# Fitting a helical minibinder to a DUF2185 protein

How can a binder suit a surface where acidic side chains lie beside aromatic and aliphatic ones? Nonpolar groups benefit from being covered, while charged groups are costly to take out of water. This site on a DUF2185 domain-containing protein from an unclassified Dechloromonas presents both, spread across strands and loops.

Target sequence: MTWLFDQAPNCATFVTRGVIESNNPILFVSHDEDDHGWQFHGTLDAQADDARIVCLSHVLEIDPTMRDLADLPHGWVAWRQDENSPWQRELAPPEAYET

Starting minibinder, 94 residues: RSKLEKKIDALREVISEVEDLIEEAREAGQKKKVKKFKSILEALEELLAEAEEVLEANEDDPDSPEAIRYTFLIQKNQIKAIKYISIILAAPNQ

The predicted pose of the binder on its target:
Amino acid sequence: MTWLFDQAPNCATFVTRGVIESNNPILFVSHDEDDHGWQFHGTLDAQADDARIVCLSHVLEIDPTMRDLADLPHGWVAWRQDENSPWQRELAPPEAYET
Amino acid sequence: RSKLEKKIDALREVISEVEDLIEEAREAGQKKKVKKFKSILEALEELLAEAEEVLEANEDDPDSPEAIRYTFLIQKNQIKAIKYISIILAAPNQ
């Protein structure tokens, strides 16, 4: 399998608990500008303590269709209404976090 | 209450917590931490202002695409804010 992401397979990502524990579909993806990292969200009602850290390769094991977003530029987000809907991509509002 | 309203409430709580952290860092003379917490506060306040405008604009349709999108945007930014708060708190005092 060809690795399409510009981040390494062991790159840490944030994933909401429902994706991992309840088989919720991934509905929102963020490729963050500040650290070029990734977030994968399932439910709209996730709380801050529902965040989990997994490596990017594990996300692809959970949902191989995430390879379709490997070209999402940093600073961008993608969302969809359900797992059968097309992704809508957009530039995220600017964020100013110091590292 | 709509999902966006609940997320806005949670965002206000995080903002209040960051304001407390700024005051604590200022009292301890931790100038670098104060600067870093203020950067986080500024980003969260900008997000809150945008989210409140979206909420007001979508009063008649709380499940509009715009309201749903901002609910996710708050969710993603809160995760990042908590990450950076944790990094700042773990840093050596200077």
């Amino acid at each position: 399998m060809t690795w399409l992401f510009d981040q390494a397979p062991n790159c840490a990502t944030f994933v909401t608990r429902g994706v991992i524990e309840s088989n919720n579909p991934i509905l929102f993806v963020s490729h963050d500008e500040d650290d070029h990292g990734w977030q994968f969200h399932g439910t709209l009602d996730a709380q801050a303590d529902d965040a989990r850290i997994v490596c990017l390769s594990h996300v692809l094991e959970i949902d191989p269709t995430m390879r379709d977003l490997a070209d999402l530029p940093h600073g961008w987000v993608a969302w969809r209404q359900d797992e059968n809907s097309p992704w809508q991509r957009e530039l995220a509002p600017p964020e100013a976090y110091e590292t | 209450r709509s999902k966006l309203e609940k997320k806005i409430d949670a965002l206000r709580e995080v903002i209040s917590e960051v304001e407390d952290l700024i005051e604590e860092a200022r009292e301890a003379g931790q100038k670098k931490k104060v600067k870093k917490f203020k950067s986080i506060l500024e980003a969260l306040e900008e997000l809150l202002a945008e989210a409140e405008e979206v909420l007001e604009a979508n009063e008649d349709d709380p499940d509009s695409p715009e309201a749903i999108r901002y609910t996710f945007l708050i969710q993603k930014n809160q995760i990042k804010a908590i990450k950076y708060i944790s990094i700042i708190l773990a840093a050596p005092n200077q």

Every structure and binding outcome here comes from computation, not experiment. Each variant is made from the baseline, the best design so far, and compared with it.

## 1. Position 39

The binder is modified with proline in place of Ser39, and its predicted affinity holds steady. Serine, on helix 2, hydrogen-bonds to the backbone of target Ala96, which proline only grazes. That bond appears dispensable here, and the starting design remains the baseline.

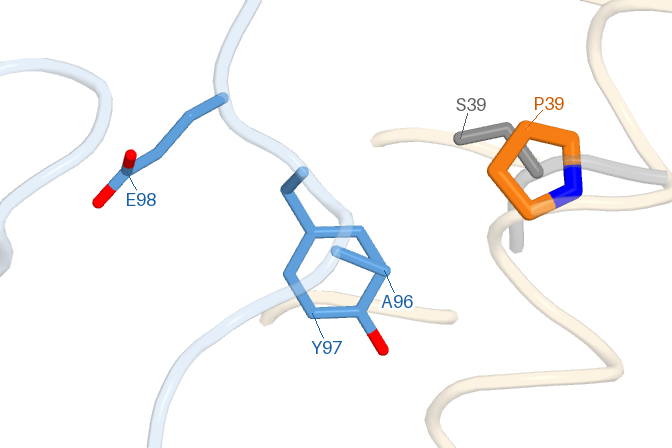
Proline in place of binder Ser39 near target Ala96, Tyr97 and Glu98, with the old side chain gray, the new one orange and target residues blue. Only one of the repeated predictions is pictured each time, with dashes for its possible hydrogen bonds; the text goes by what most predictions agree on, which may be fewer bonds.

## 2. Position 84

If the binder takes valine in place of Tyr84, the complex is expected to form about as readily. This helix 3 position loses its hydrogen bond and packing with target Asp34 but still rests against target Tyr97. Binder Lys80 now packs against Asp34, perhaps compensating. Tyrosine stays.

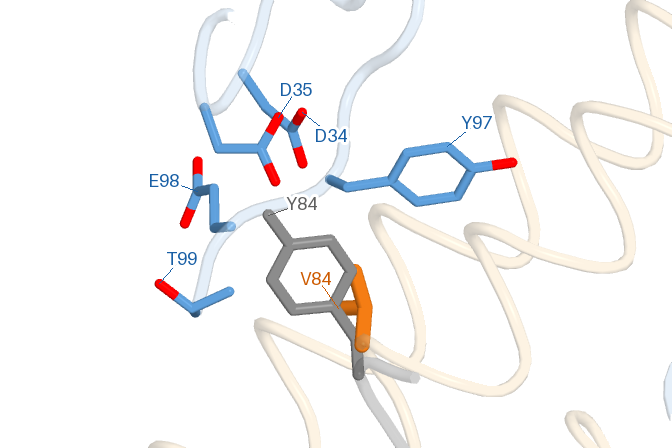
Valine in place of binder Tyr84, with target Asp34, Asp35 and Tyr97.

## 3. Positions 40, 72 and 76

The variant with leucine in place of Ile40, lysine in place of Phe72 and arginine in place of Lys76 is predicted to bind less strongly. Positions 40 and 76 keep their partners. Lys72, on helix 3, still meets target Phe28 and Leu44 but loses the ring's contacts with Leu27 and His41, while binder Pro65 and Ile68 let go of target Trp79.

A charge in this largely nonpolar patch is a plausible cause, though no variant isolates it. The set is dropped.

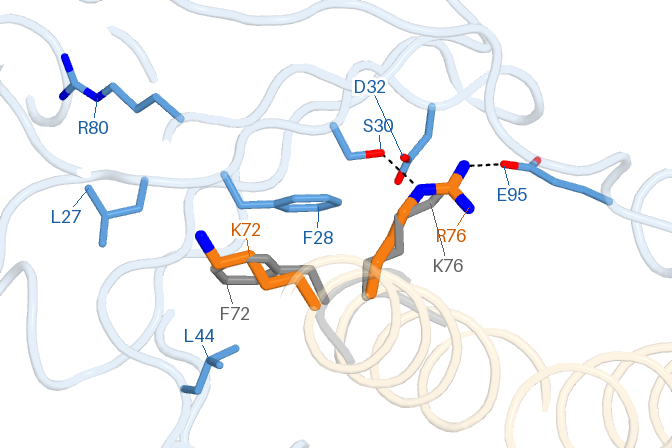
Arginine in place of binder Lys76 and lysine in place of Phe72, with target Leu27, Phe28, Asp32, Leu44 and Glu95.

## 4. Position 71

In predicted binding, isoleucine in place of Thr71 makes the binder superior to the baseline. Both side chains reach from helix 3 to target Leu44, but isoleucine offers more hydrocarbon and no hydroxyl, which probably suits a leucine neighbor better. Elsewhere, binder Ile79 gains contact with target Gln39, and binder Gln75 stops packing against target His41. Ile71 joins the baseline.

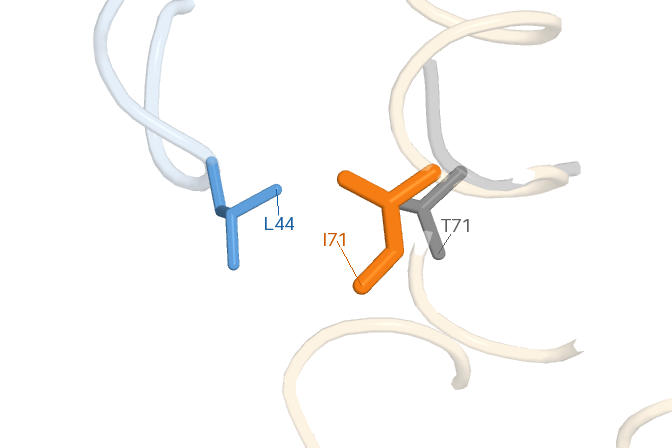
Isoleucine in place of binder Thr71, beside target Leu44.

## 5. Position 76

With phenylalanine in place of Lys76, modelled binding goes down sharply. From helix 3, lysine lies along target Phe28 and Val77, hydrogen-bonds to Ser30 and forms salt bridges with Asp32 and Glu95. The ring keeps some packing but none of the polar bonds, probably leaving those acids poorly compensated. Lysine stays.

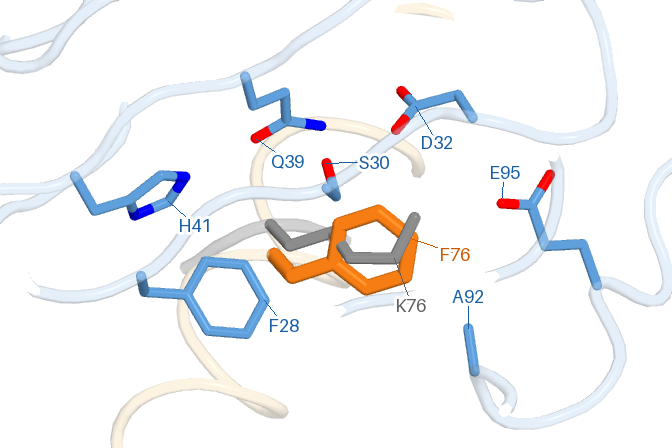
Phenylalanine in place of binder Lys76, among target Phe28, Ser30, Asp32 and Glu95.

## 6. Position 80

The binder is altered with asparagine in place of Lys80, and its computed affinity falls. One helical turn beyond position 76, this lysine pairs with target Asp32, Asp34 and Asp35. Asparagine instead hydrogen-bonds to target Gln39 and Glu95, apparently a poor exchange for a positive charge beside clustered acids. The mutation is discarded.

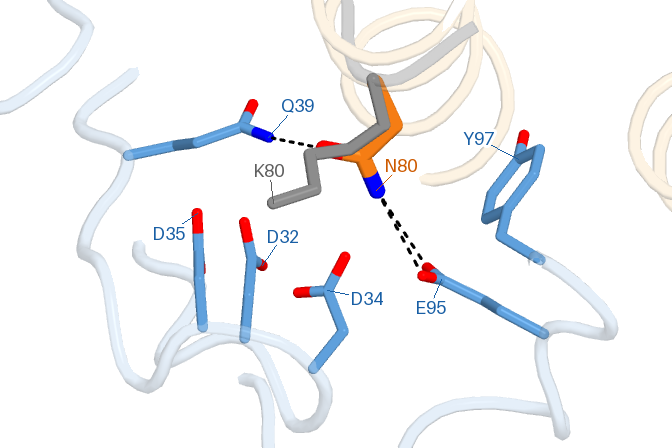
Asparagine in place of binder Lys80, with target Asp32, Asp34, Asp35, Gln39 and Glu95.

## 7. Positions 46, 80 and 81

If the binder receives aspartate in place of Glu46, arginine in place of Lys80 and glycine in place of Ala81, the complex is predicted to form far less readily. Arginine keeps the salt bridges to target Asp32 and Asp34 but misses Asp35. Positions 46 and 81 have little or no target contact before or after.

Arginine may fit the cluster less well, and flexible glycine may loosen helix 3, but their effects cannot be separated. None of the mutations is kept.

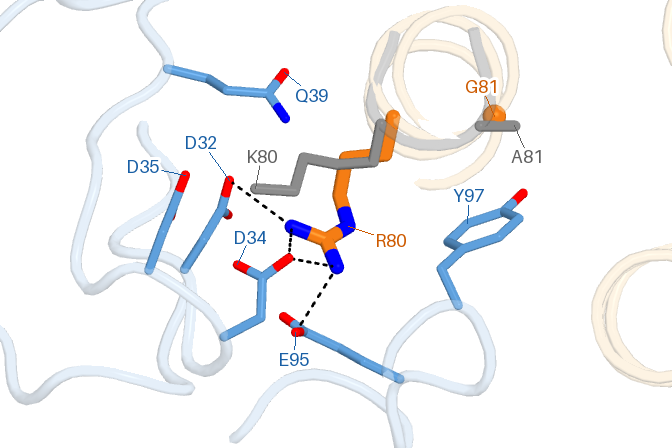
Arginine in place of binder Lys80 and glycine in place of Ala81, near target Asp32, Asp34, Asp35 and Tyr97.

## 8. Position 76

The variant with methionine in place of Lys76 is expected to bind less strongly. Methionine resembles lysine in shape and still lies against target Phe28, Ser30 and Gln39, but the salt bridges and the hydrogen bond to Ser30 disappear. As with phenylalanine, packing alone seems insufficient, and lysine remains.

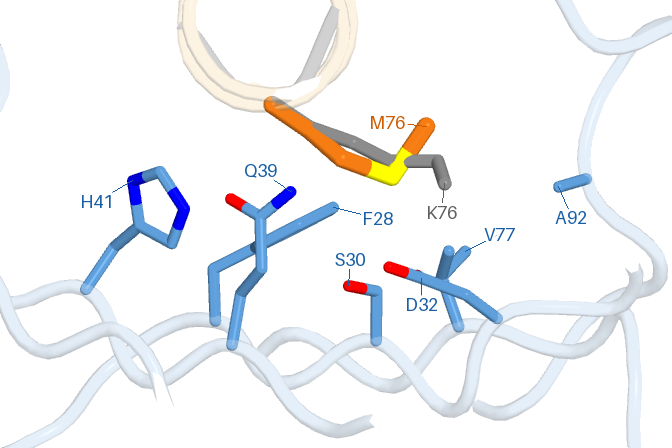
Methionine in place of binder Lys76, among target Phe28, Ser30, Asp32 and Gln39.

## 9. Position 39

In modelled binding, lysine in place of Ser39 leaves the binder on par with the baseline. The hydrogen bond to the backbone of target Ala96 goes, and lysine merely brushes target Glu98. A nearby opposite charge does not guarantee a salt bridge. Serine stays.

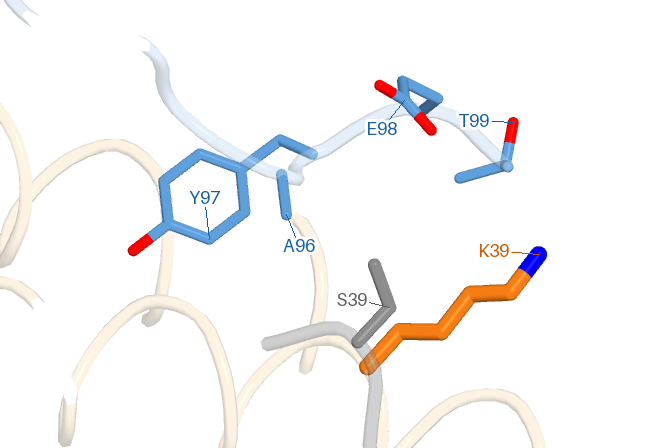
Lysine in place of binder Ser39, beside target Ala96 through Thr99.

## 10. Position 81

With tryptophan in place of Ala81, predicted binding goes down. Alanine lightly touches target Tyr97, whereas tryptophan finds no lasting partner, and binder Asn77 loses its backbone hydrogen bond with Tyr97. The bulky ring may disturb how that loop meets helix 3. Alanine is retained.

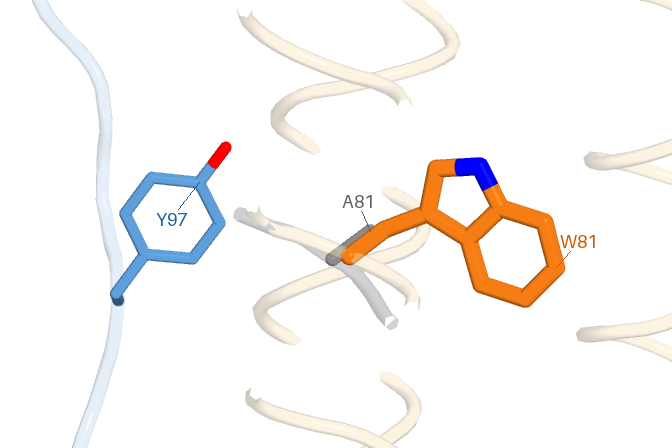
Tryptophan in place of binder Ala81, near target Tyr97.

## 11. Position 77

The binder is modified with isoleucine in place of Asn77, and its predicted affinity rises. This helix 3 position trades hydrogen bonds with target Tyr97 for packing against target Glu95. On helix 2, binder Lys35 and Lys36 gain contact with target Glu98, and binder Ser39 with Tyr97.

The target's terminal loop may settle more snugly, outweighing the lost hydrogen bonds, which include that between binder Lys76 and target Ser30. Ile77 is carried forward.

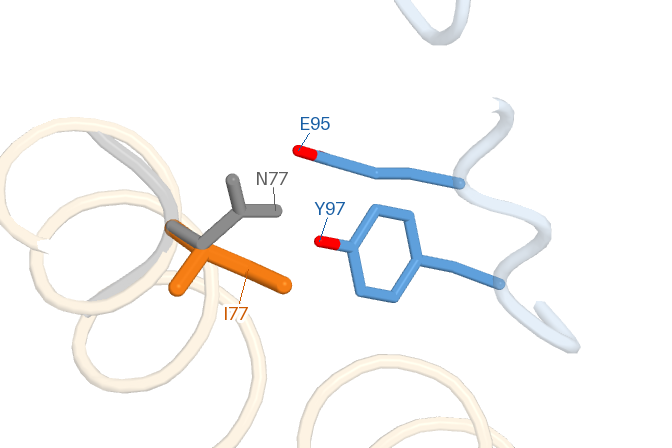
Isoleucine in place of binder Asn77, with target Glu95 and Tyr97.

## 12. Position 39

If this baseline takes lysine in place of Ser39, the complex is expected to form less readily. Serine now nestles against target Tyr97 and Glu98 and hydrogen-bonds to the Glu98 backbone. Lysine only skims the loop, and binder Lys35 loses Glu98 too. The same mutation is neutral in variant 9, probably because serine has less to lose there. Serine is kept.

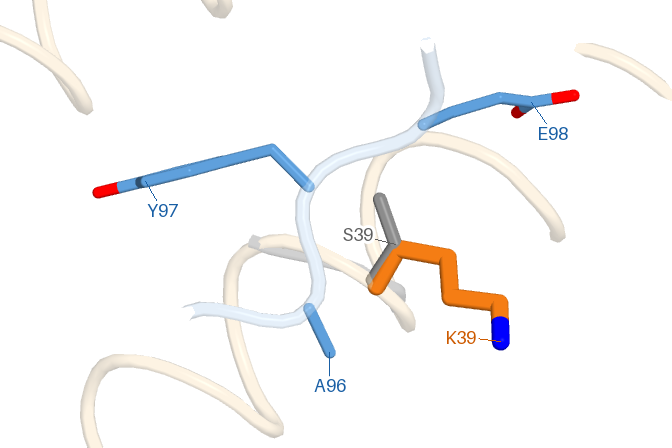
Lysine in place of binder Ser39, with target Ala96, Tyr97 and Glu98.

## 13. Position 46

The variant with aspartate in place of Glu46 is predicted to bind about as strongly. Glutamate, on helix 2, scarcely reaches target Pro94, and the shorter aspartate makes no stable contact. This suggests that the loss in variant 7 arises mainly from its other mutations. The baseline is unchanged.

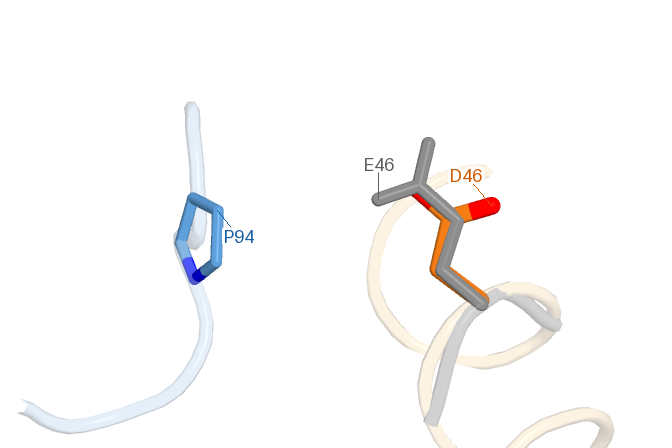
Aspartate in place of binder Glu46, near target Pro94.

## 14. Positions 73, 75 and 78

Together, methionine in place of Leu73, lysine in place of Gln75 and asparagine in place of Gln78 make the binder far inferior to the baseline in computed binding. All lie on helix 3. Methionine adds contact with target Glu90, and position 78 loses only a faint touch on Ala48.

Lys75, however, forfeits glutamine's hydrogen bonds to target His41 and the Ala46 backbone, while binder Lys7 loses its bonds to the target backbone. An amide can both donate and accept hydrogen bonds, whereas charged lysine only donates, so position 75 is the likeliest cause, though it is not tested alone. The set is discarded.

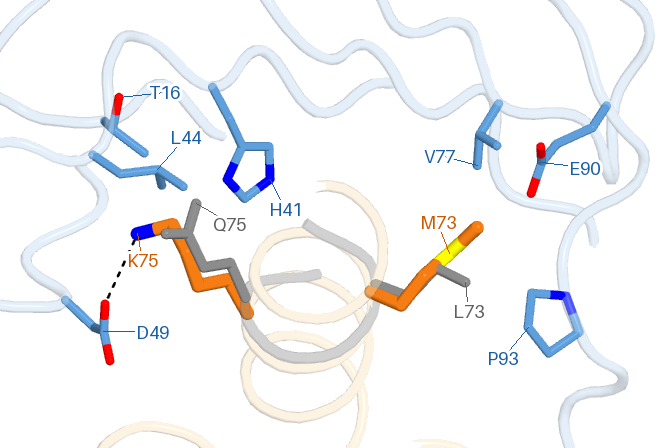
Lysine in place of binder Gln75 and methionine in place of Leu73, with target His41, Leu44, Glu90 and Pro93.

## 15. Position 50

With aspartate in place of Glu50, modelled binding stays flat. Shortening this helix 2 side chain preserves its charge and removes only a glancing contact with target Pro93, so little seems to be at stake. Glutamate remains.

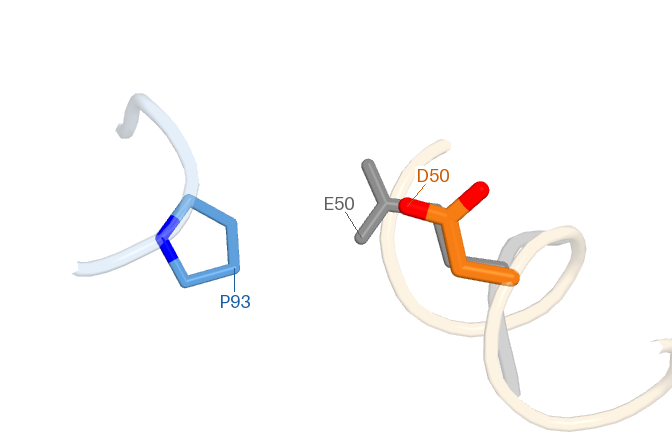
Aspartate in place of binder Glu50, near target Pro93.

## 16. Positions 35, 70 and 76

The binder is modified with arginine in place of Lys35, methionine in place of Tyr70 and arginine in place of Lys76, and its predicted affinity rises. Arg35 adds a salt bridge to target Glu98, while neither residue at position 70 holds a target contact. Arg76 bridges target Asp32 and Glu95, where this baseline's lysine bridges only Glu95.

Better charge pairing is a reasonable explanation, but no single mutation can take the credit, and Arg76 also appears in variant 3, where predicted binding falls. All three mutations are kept.

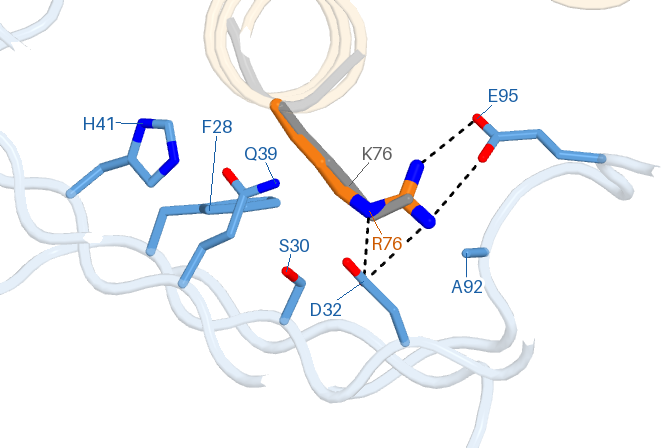
Arginine in place of binder Lys76, among target Phe28, Ser30, Asp32, Gln39 and Glu95.

## What this target wants from a binder

The best design overall carries Arg35, Met70, Ile71, Arg76 and Ile77, and is predicted to bind far better than the start, with a confidently modelled interface.

Final sequence: RSKLEKKIDALREVISEVEDLIEEAREAGQKKKVRKFKSILEALEELLAEAEEVLEANEDDPDSPEAIRMIFLIQRIQIKAIKYISIILAAPNQ

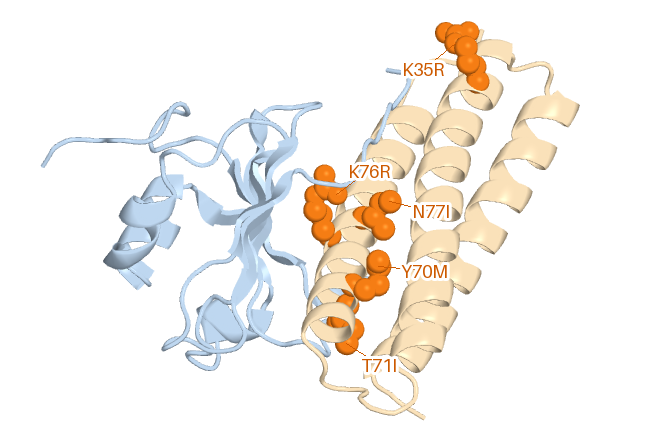
The whole final complex, with the target pale blue, the binder pale orange and side chains that differ from the start as orange spheres.

The predictions favor an interface carried by binder helix 3, with chemistry that changes along its length. Toward target Leu44 and Phe28, they favor nonpolar side chains: Ile71, alongside the original Phe72 and Leu73. Next comes a hydrogen-bonding amide, binder Gln75, although the evidence at positions 72, 73 and 75 comes only from combined mutations. Facing target Asp32, Asp34, Asp35 and Glu95, they favor long, positive side chains: lysine or arginine at 76 and lysine at 80. The target's terminal loop appears well served by binder Ile77, a small serine at 39 and possibly arginine at 35.

The predictions argue against neutral replacements at binder positions 76 and 80, against bulk at 81 and, less certainly, against lysine at 72 or 75. Shortening the peripheral acids at 46 and 50 makes little difference. Tolerance can also change: lysine at 39 is harmless in the models until Ile77 is present, so a neutral mutation deserves rechecking whenever the baseline shifts.